# Side-chain changes in a nanobody against TnpV

The target was the TnpV protein from Eubacteriales.

Target sequence: MQKLAPHYTDEKTGIAYTLVGDYYLPDFSLAVESEPQEEYVIGRYGRMRANYLKNHRRTLYSGLLMSGKLHEHLHEVEERAMRQVEDIVQHFAKTEGTDERLKAENQMRWVGLMNNYRHCAEEIVLKEVVFE

Starting nanobody, numbered sequentially along the chain: QVQLQESGGGLVQAGGSLRLSCAVSGSSLSIEAMDWYRQAPGKQRELVASLQSDGTANYADSVKGRFTITRDNAKNTVYLQMNSLKPEDTAVYYCHADVPPAGGGARLDQYWGQGTQVTVSS

Computed backbone of the complex, before any changes:
Amino acid sequence: MQKLAPHYTDEKTGIAYTLVGDYYLPDFSLAVESEPQEEYVIGRYGRMRANYLKNHRRTLYSGLLMSGKLHEHLHEVEERAMRQVEDIVQHFAKTEGTDERLKAENQMRWVGLMNNYRHCAEEIVLKEVVFE
Amino acid sequence: QVQLQESGGGLVQAGGSLRLSCAVSGSSLSIEAMDWYRQAPGKQRELVASLQSDGTANYADSVKGRFTITRDNAKNTVYLQMNSLKPEDTAVYYCHADVPPAGGGARLDQYWGQGTQVTVSS
Repeated sequence: MQKLAPHYTDEKTGIAYTLVGDYYLPDFSLAVESEPQEEYVIGRYGRMRANYLKNHRRTLYSGLLMSGKLHEHLHEVEERAMRQVEDIVQHFAKTEGTDERLKAENQMRWVGLMNNYRHCAEEIVLKEVVFE
Repeated sequence: QVQLQESGGGLVQAGGSLRLSCAVSGSSLSIEAMDWYRQAPGKQRELVASLQSDGTANYADSVKGRFTITRDNAKNTVYLQMNSLKPEDTAVYYCHADVPPAGGGARLDQYWGQGTQVTVSS
């Protein structure tokens, strides 16, 4: 007896199937005519959010994964966190006078100050946005 | 202190190519992720390419197939090769790194460079 293939694709519909036990199930749970979800590239805050969900919010993580919304959620959190961090950093830079003149006169000092502002801003934003 | 410095930006015609470099200095431990972001005027900074310590590279859809991120550990340098450039690629490009803290904490420290301007004319 020939063993069942672990995967196959229906040539007429383009739907891929995976063998689960004795049954082939579609690899997606969405309508056939749906566009494939885009894969968002995920940066620092999205990576931190994913780790937080896996370790501390397991039910939410599983729900997002099973509904196919995990990447969208991580991207949204990353964009919000980045925006809030940048807003705070720009406030510090303006208040401290860390501007384009300093960047032109002493680039390495400007970079160091801006990185310090980011470290400070991040402590607020992580608690409020990423580890919620 | 870990410091990142971008170079290689400039003016290029549409369809052209440019290679950005990011030199890492300041005796660091392993670098967990090296990334390139870009920021066009009036827009939020966006991630375009990421290279993790295991060699996994990921790209934004807008640059996939045109940009390549690579790393030369011997030179402590990360590169962004940008081919088939379009006017919408015009932005300041920033290098970013996630680095384990020297004291052994769990949270990675992040570092950014100064940015380098890329301008693509039609």

Every structure and effect reported here was computed rather than measured.

## Design 1: Asp35Glu/Arg107Lys

In the binder, Asp35 of CDR1 formed a salt bridge with target Arg47, while Arg107 of CDR3 paired with target Glu123 and lay against Met48 and Leu126. The Asp35Glu/Arg107Lys variant was predicted to lose much of its affinity. No reliable pose emerged. Both charges were preserved, so side-chain length or shape may have mattered at either position.

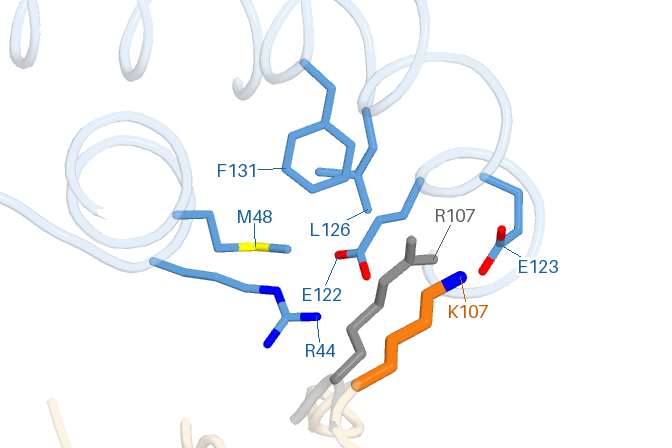
Arg107Lys overlaid on the earlier pose near target Met48, Glu123 and Leu126, with the old side chain gray, the new one orange and target residues blue. Dashes in these pictures mark polar contacts in a single prediction; a bond that most other predictions lack is treated as absent in the text.

## Design 2: Asp98Ile/Gln110Trp

In CDR3, Asp98 formed salt bridges with target Arg44 and Arg47. Gln110 rested on target Arg44 and hydrogen-bonded to Tyr45, Glu122 and, through the backbone, His119. This variant was expected to bind far more weakly than the parent sequence. The model could not place it confidently. Removing a charge beside the arginines was a plausible cause, though tryptophan's bulk may also have contributed.

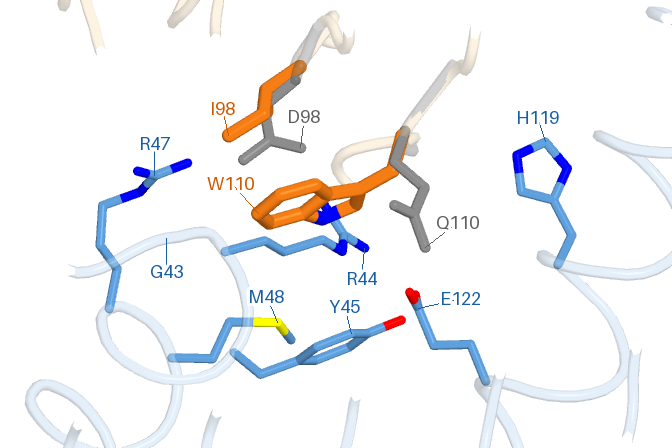
Asp98Ile/Gln110Trp overlaid on the earlier pose near target Arg44, Arg47, His119 and Glu122.

## Design 3: Asn58Arg/Arg107Val

Asn58 of CDR2 only grazed target Val41, while Arg107 contacted target Met48, Glu123 and Leu126. With Asn58Arg/Arg107Val in place, predicted binding rose, and this became the parent sequence. The pose shifted: Arg58 lay against target Tyr40, Val41 and His71, and Val107 against Leu126 and Phe131. The new packing may have outweighed the lost Glu123 salt bridge, but neither change could be credited alone.

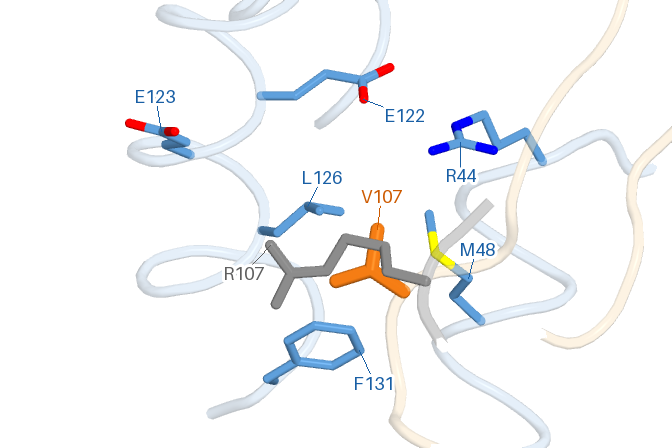
Arg107Val near target Met48, Glu123, Leu126 and Phe131.

## Design 4: Ala106Pro/Val107Arg

In CDR3, Ala106 touched target Phe131, and Val107 touched Leu126 and Phe131. The double change was neutral for predicted affinity and was not kept. Pro106 added contact with target Asn51 and Tyr52, and Arg107 regained the Glu123 salt bridge. Losses elsewhere, including a hydrogen bond from binder Ser50 to target Ile42, may have offset these gains.

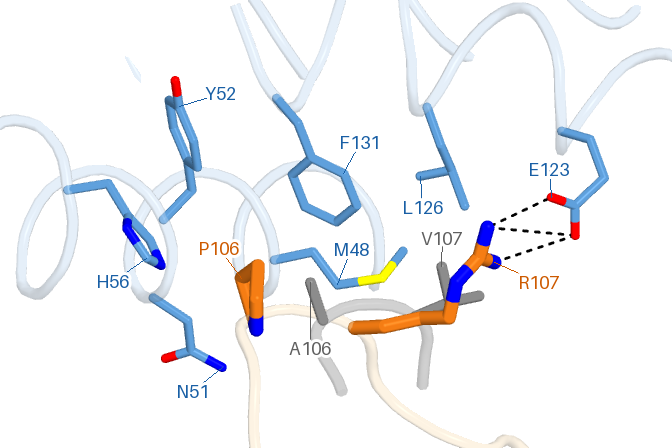
Ala106Pro/Val107Arg near target Asn51, Tyr52, Glu123 and Phe131.

## Design 5: Tyr111Trp

Tyr111 of CDR3 had no consistent contact with the target in the parent sequence. The Tyr111Trp variant gained predicted affinity and was carried forward. Trp111 settled against Asn115 and His119 on a target helix. The larger indole ring probably reached a surface that tyrosine did not hold steadily, although contacts elsewhere also rearranged.

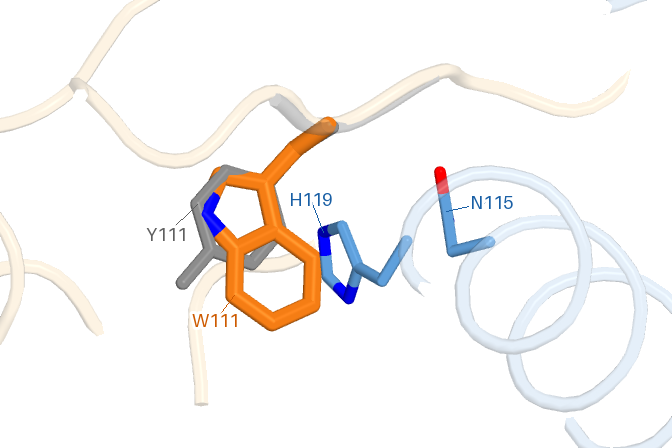
Tyr111Trp near target Asn115 and His119, with the old binder overlaid on the new pose.

## Design 6: Arg58Ile

Binder Arg58 now lay against Glu39 and Val41 in a target loop, forming a salt bridge with Glu39. The Arg58Ile variant was expected to bind far more weakly than the parent sequence, and its pose was uncertain. A short, branched hydrocarbon presumably suited this acidic loop poorly, since it could offer neither charge nor hydrogen bonds.

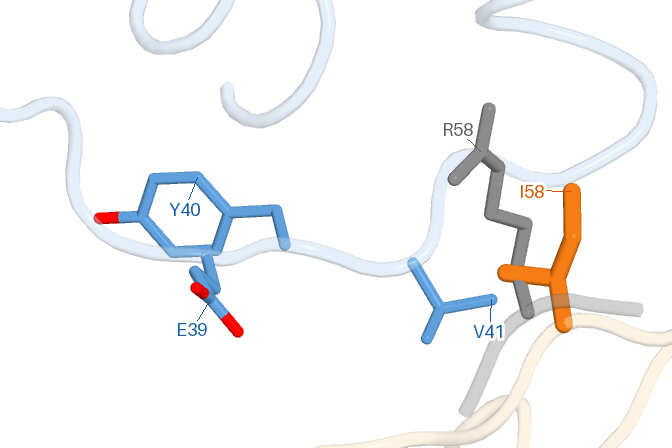
Arg58Ile near target Glu39, Tyr40 and Val41.

## Design 7: Asp35Ile/Tyr59Leu

Binder Asp35 paired with target Arg47, while Tyr59 of CDR2 only brushed target Val41. With Asp35Ile/Tyr59Leu in place, predicted binding fell sharply. No dependable pose was found. Isoleucine could not balance the charge of Arg47, which seemed the likelier cause, though the changes were not separated.

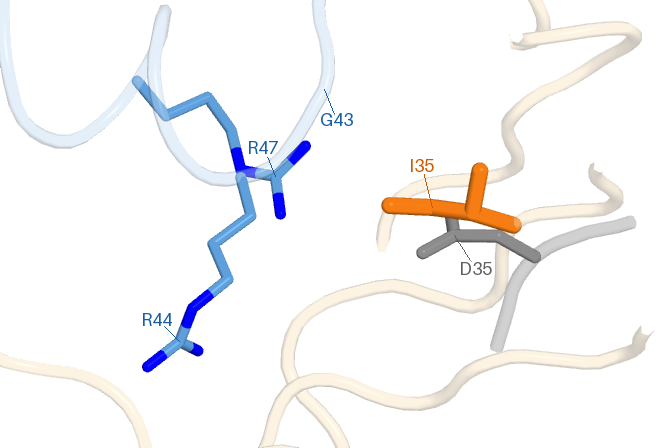
Asp35Ile near target Gly43, Arg44 and Arg47.

## Design 8: Arg58Lys/Gln110Phe

Binder Arg58 contacted target Glu39 and Val41. Gln110 lay against target Arg44 and Glu122 and hydrogen-bonded to Tyr45, Glu122 and His119. The double change enhanced predicted affinity and gave the new parent sequence.

Lys58 hydrogen-bonded to the backbone of target Glu38 and rested on Glu38, Tyr40 and Val41. Phe110 fitted among target Arg44, Arg118, His119 and Glu122, keeping the backbone bond to His119, while binder Asp109 gained hydrogen bonds to Arg44 and His119. A flat ring can pack well against arginine and histidine, which may have helped, but the credit belonged to the pair.

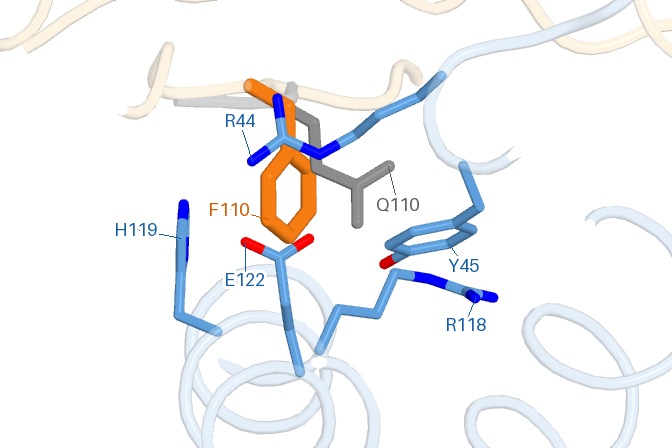
Gln110Phe near target Arg44, Arg118, His119 and Glu122.

## Design 9: Leu108Ile

Leu108 of CDR3 made a backbone hydrogen bond to target Arg44. The Leu108Ile variant kept about the same predicted affinity, and the parent sequence was retained. Ile108 made the same bond, so the side chain's branching apparently mattered little to this main-chain contact.

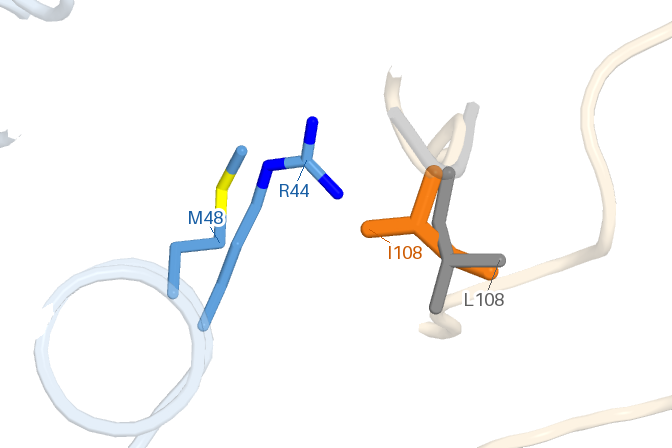
Leu108Ile near target Arg44 and Met48.

## Design 10: Lys58Leu/Phe110Leu

Binder Lys58 contacted target Glu38, Tyr40 and Val41, and Phe110 sat among Arg44, Arg118, His119 and Glu122. Binding was expected to be far weaker than for the parent sequence. The complex could not be modelled with confidence. Losing the amine beside the acidic loop echoed Arg58Ile, though losing the ring may have added to the cost.

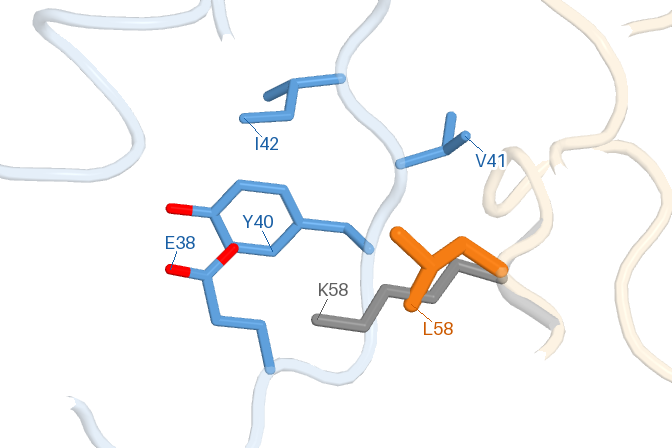
Lys58Leu overlaid on the earlier pose near target Glu38, Tyr40 and Val41.

## Design 11: Val107Lys/Phe110Leu

Binder Val107 now only skimmed target Arg44, Met48 and Leu126, whereas Phe110 packed against Arg44, Arg118, His119 and Glu122. With both changes in place, predicted binding fell steeply. Lys107 made only glancing contact with target Glu123 and Leu126. Leu110 stopped packing against Arg118 and His119, and binder Asp109 lost its hydrogen bonds, suggesting that the ring had helped seat this stretch of CDR3.

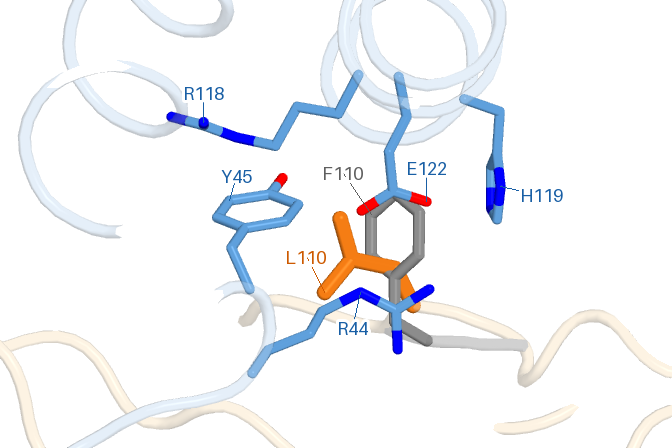
Phe110Leu near target Arg44, Arg118, His119 and Glu122.

## Design 12: Tyr59Phe/Asp98Pro

Binder Tyr59 lightly touched target Glu39 and Val41, while Asp98 paired with Arg44 and Arg47. The double change greatly reduced predicted affinity and left no trustworthy pose. Proline both removed a charge and constrained the backbone, making it a likelier cause than the loss of a peripheral hydroxyl.

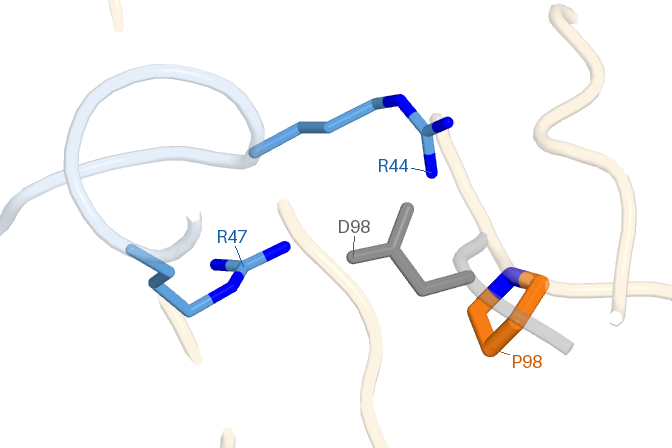
Asp98Pro overlaid on the earlier pose near target Arg44 and Arg47.

## Design 13: Ser50Asp/Asp109Ser

Ser50 of CDR2 hydrogen-bonded to target Arg47. Asp109 of CDR3 hydrogen-bonded to target His119 and, through the backbone, Arg44. The Ser50Asp/Asp109Ser variant lost predicted affinity. Asp50 formed a salt bridge with Arg47, but binder Asp35 lost its own, and Ser109 made only faint contact. The new acid seemed to replace an existing interaction while the CDR3 bonds were given up.

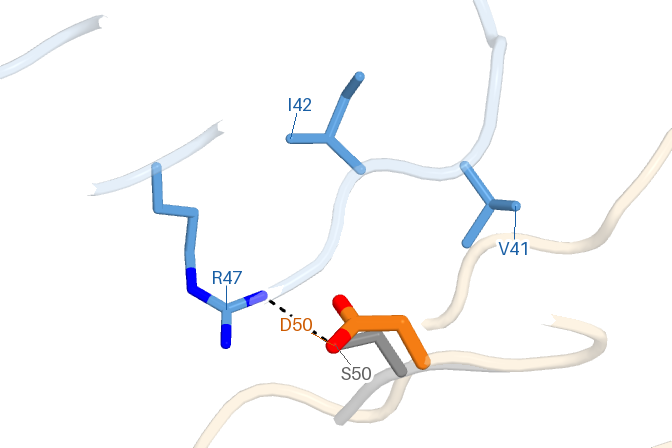
Ser50Asp near target Val41, Ile42 and Arg47.

## Design 14: Tyr59His/Phe110Ile

Binder Tyr59 grazed target Glu39 and Val41, and Phe110 rested among Arg44, Arg118, His119 and Glu122. This variant was expected to bind much more weakly than the parent sequence. His59 remained peripheral. Ile110 no longer packed against Arg118 or His119, and binder Asp109 again lost its hydrogen bonds. The resemblance to design 11 pointed toward the missing ring.

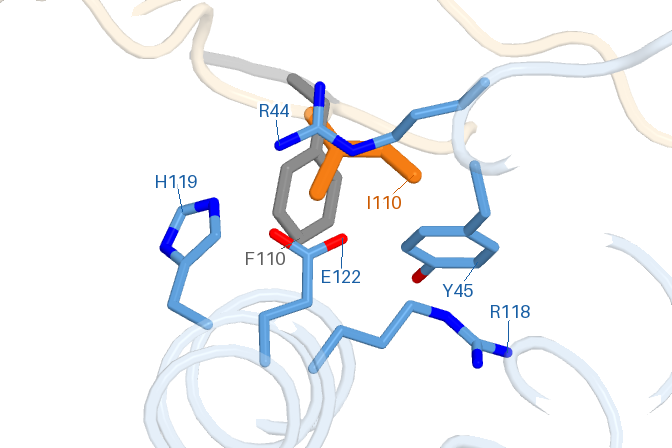
Phe110Ile near target Arg44, Arg118, His119 and Glu122.

## Design 15: Asp109Leu

Binder Asp109 hydrogen-bonded to target Arg44 and His119. With Asp109Leu in place, predicted binding dropped sharply. Leu109 made neither bond and only brushed Arg44. This single change suggested that the position needed a polar group able to engage His119, consistent with the decline when Ser109 also failed to bond.

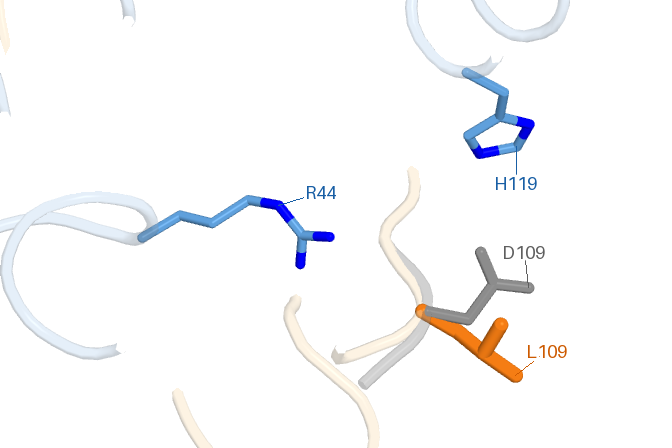
Asp109Leu near target Arg44 and His119.

## Design 16: Tyr59His/Phe110Leu

Binder Tyr59 sat at the edge of target Glu39 and Val41, while Phe110 contacted Arg44, Arg118, His119 and Glu122. The double change strongly reduced predicted affinity. His59 only skimmed Val41, and binder Asp61 came close to the like-charged target Glu38. Leu110 retained Arg118 this time, yet its packing against His119 and the bonds of binder Asp109 disappeared. Those recurring losses probably mattered more than contact with Arg118.

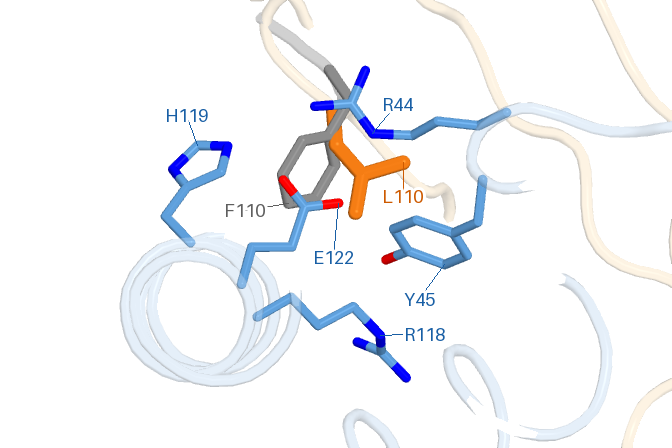
Phe110Leu near target Arg44, Arg118, His119 and Glu122.

## Design 17: Lys58Phe

Binder Lys58 hydrogen-bonded to the backbone of target Glu38 and lay along Glu38, Tyr40 and Val41. The Lys58Phe variant lost predicted affinity. Phe58 packed against Val41 alone. That contact may have made it less costly than the earlier isoleucine, but a ring could not supply the charge or hydrogen bond that the loop seemed to prefer.

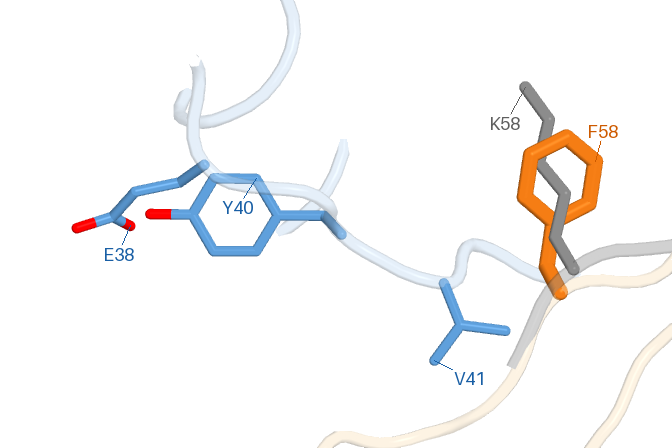
Lys58Phe near target Glu38, Tyr40 and Val41.

## Design 18: Tyr59Gly/Asp98Glu

Binder Tyr59 made slight contact with target Glu39 and Val41, and Asp98 paired with Arg44 and Arg47. Binding was expected to be on par with the parent sequence, which was retained. Glu98 preserved the salt bridges, and Gly59 remained marginal. Charge therefore seemed more important than length at position 98, and the ring at 59 appeared dispensable in this pairing.

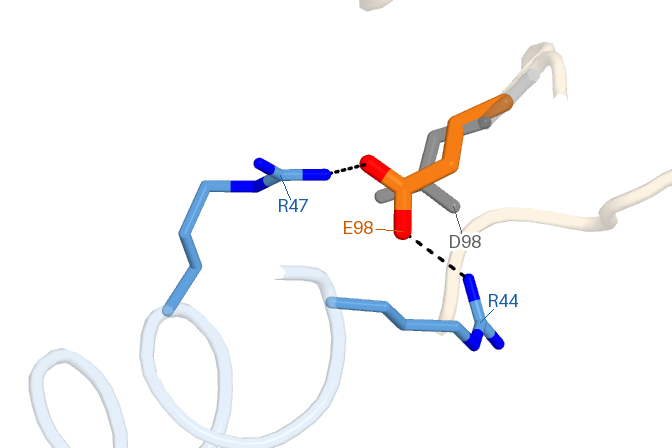
Asp98Glu near target Arg44 and Arg47.

## What the predictions favor against TnpV

The best sequence was design 8, which carried Asn58Lys/Arg107Val/Gln110Phe/Tyr111Trp. It had a confidently modelled interface and was predicted to bind far better than the starting nanobody.

Final sequence: QVQLQESGGGLVQAGGSLRLSCAVSGSSLSIEAMDWYRQAPGKQRELVASLQSDGTAKYADSVKGRFTITRDNAKNTVYLQMNSLKPEDTAVYYCHADVPPAGGGAVLDFWWGQGTQVTVSS

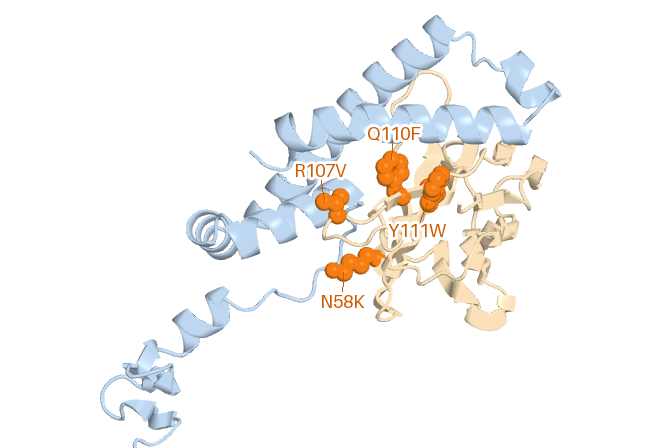
The final complex, with the target pale blue, the binder pale orange and side chains that differ from the start as orange spheres.

The predictions favored acidic binder residues facing target Arg44 and Arg47: aspartate at 35, and aspartate or glutamate at 98. Designs that replaced Asp35, removed the charge at 98 or added an acid at 50 all fared worse, though each carried a second change. At binder position 58, lysine or arginine suited the target loop from Glu38 to Val41, while hydrophobic replacements were disfavored.

Along the target helix from Asn115 to Glu122, the predictions favored binder Asp109 for hydrogen bonding and Phe110 and Trp111 for aromatic packing, beside the unchanged Trp112. Leucine at 109 was costly by itself, and leucine or isoleucine at 110 was disfavored in every pairing tried. Binder positions 59, 106, 107 and 108 tolerated some variation, although both designs with lysine at 107 fared poorly. Overall, the modelled target preferred complementary charges at its arginines and acidic loop, with aromatic rings around His119.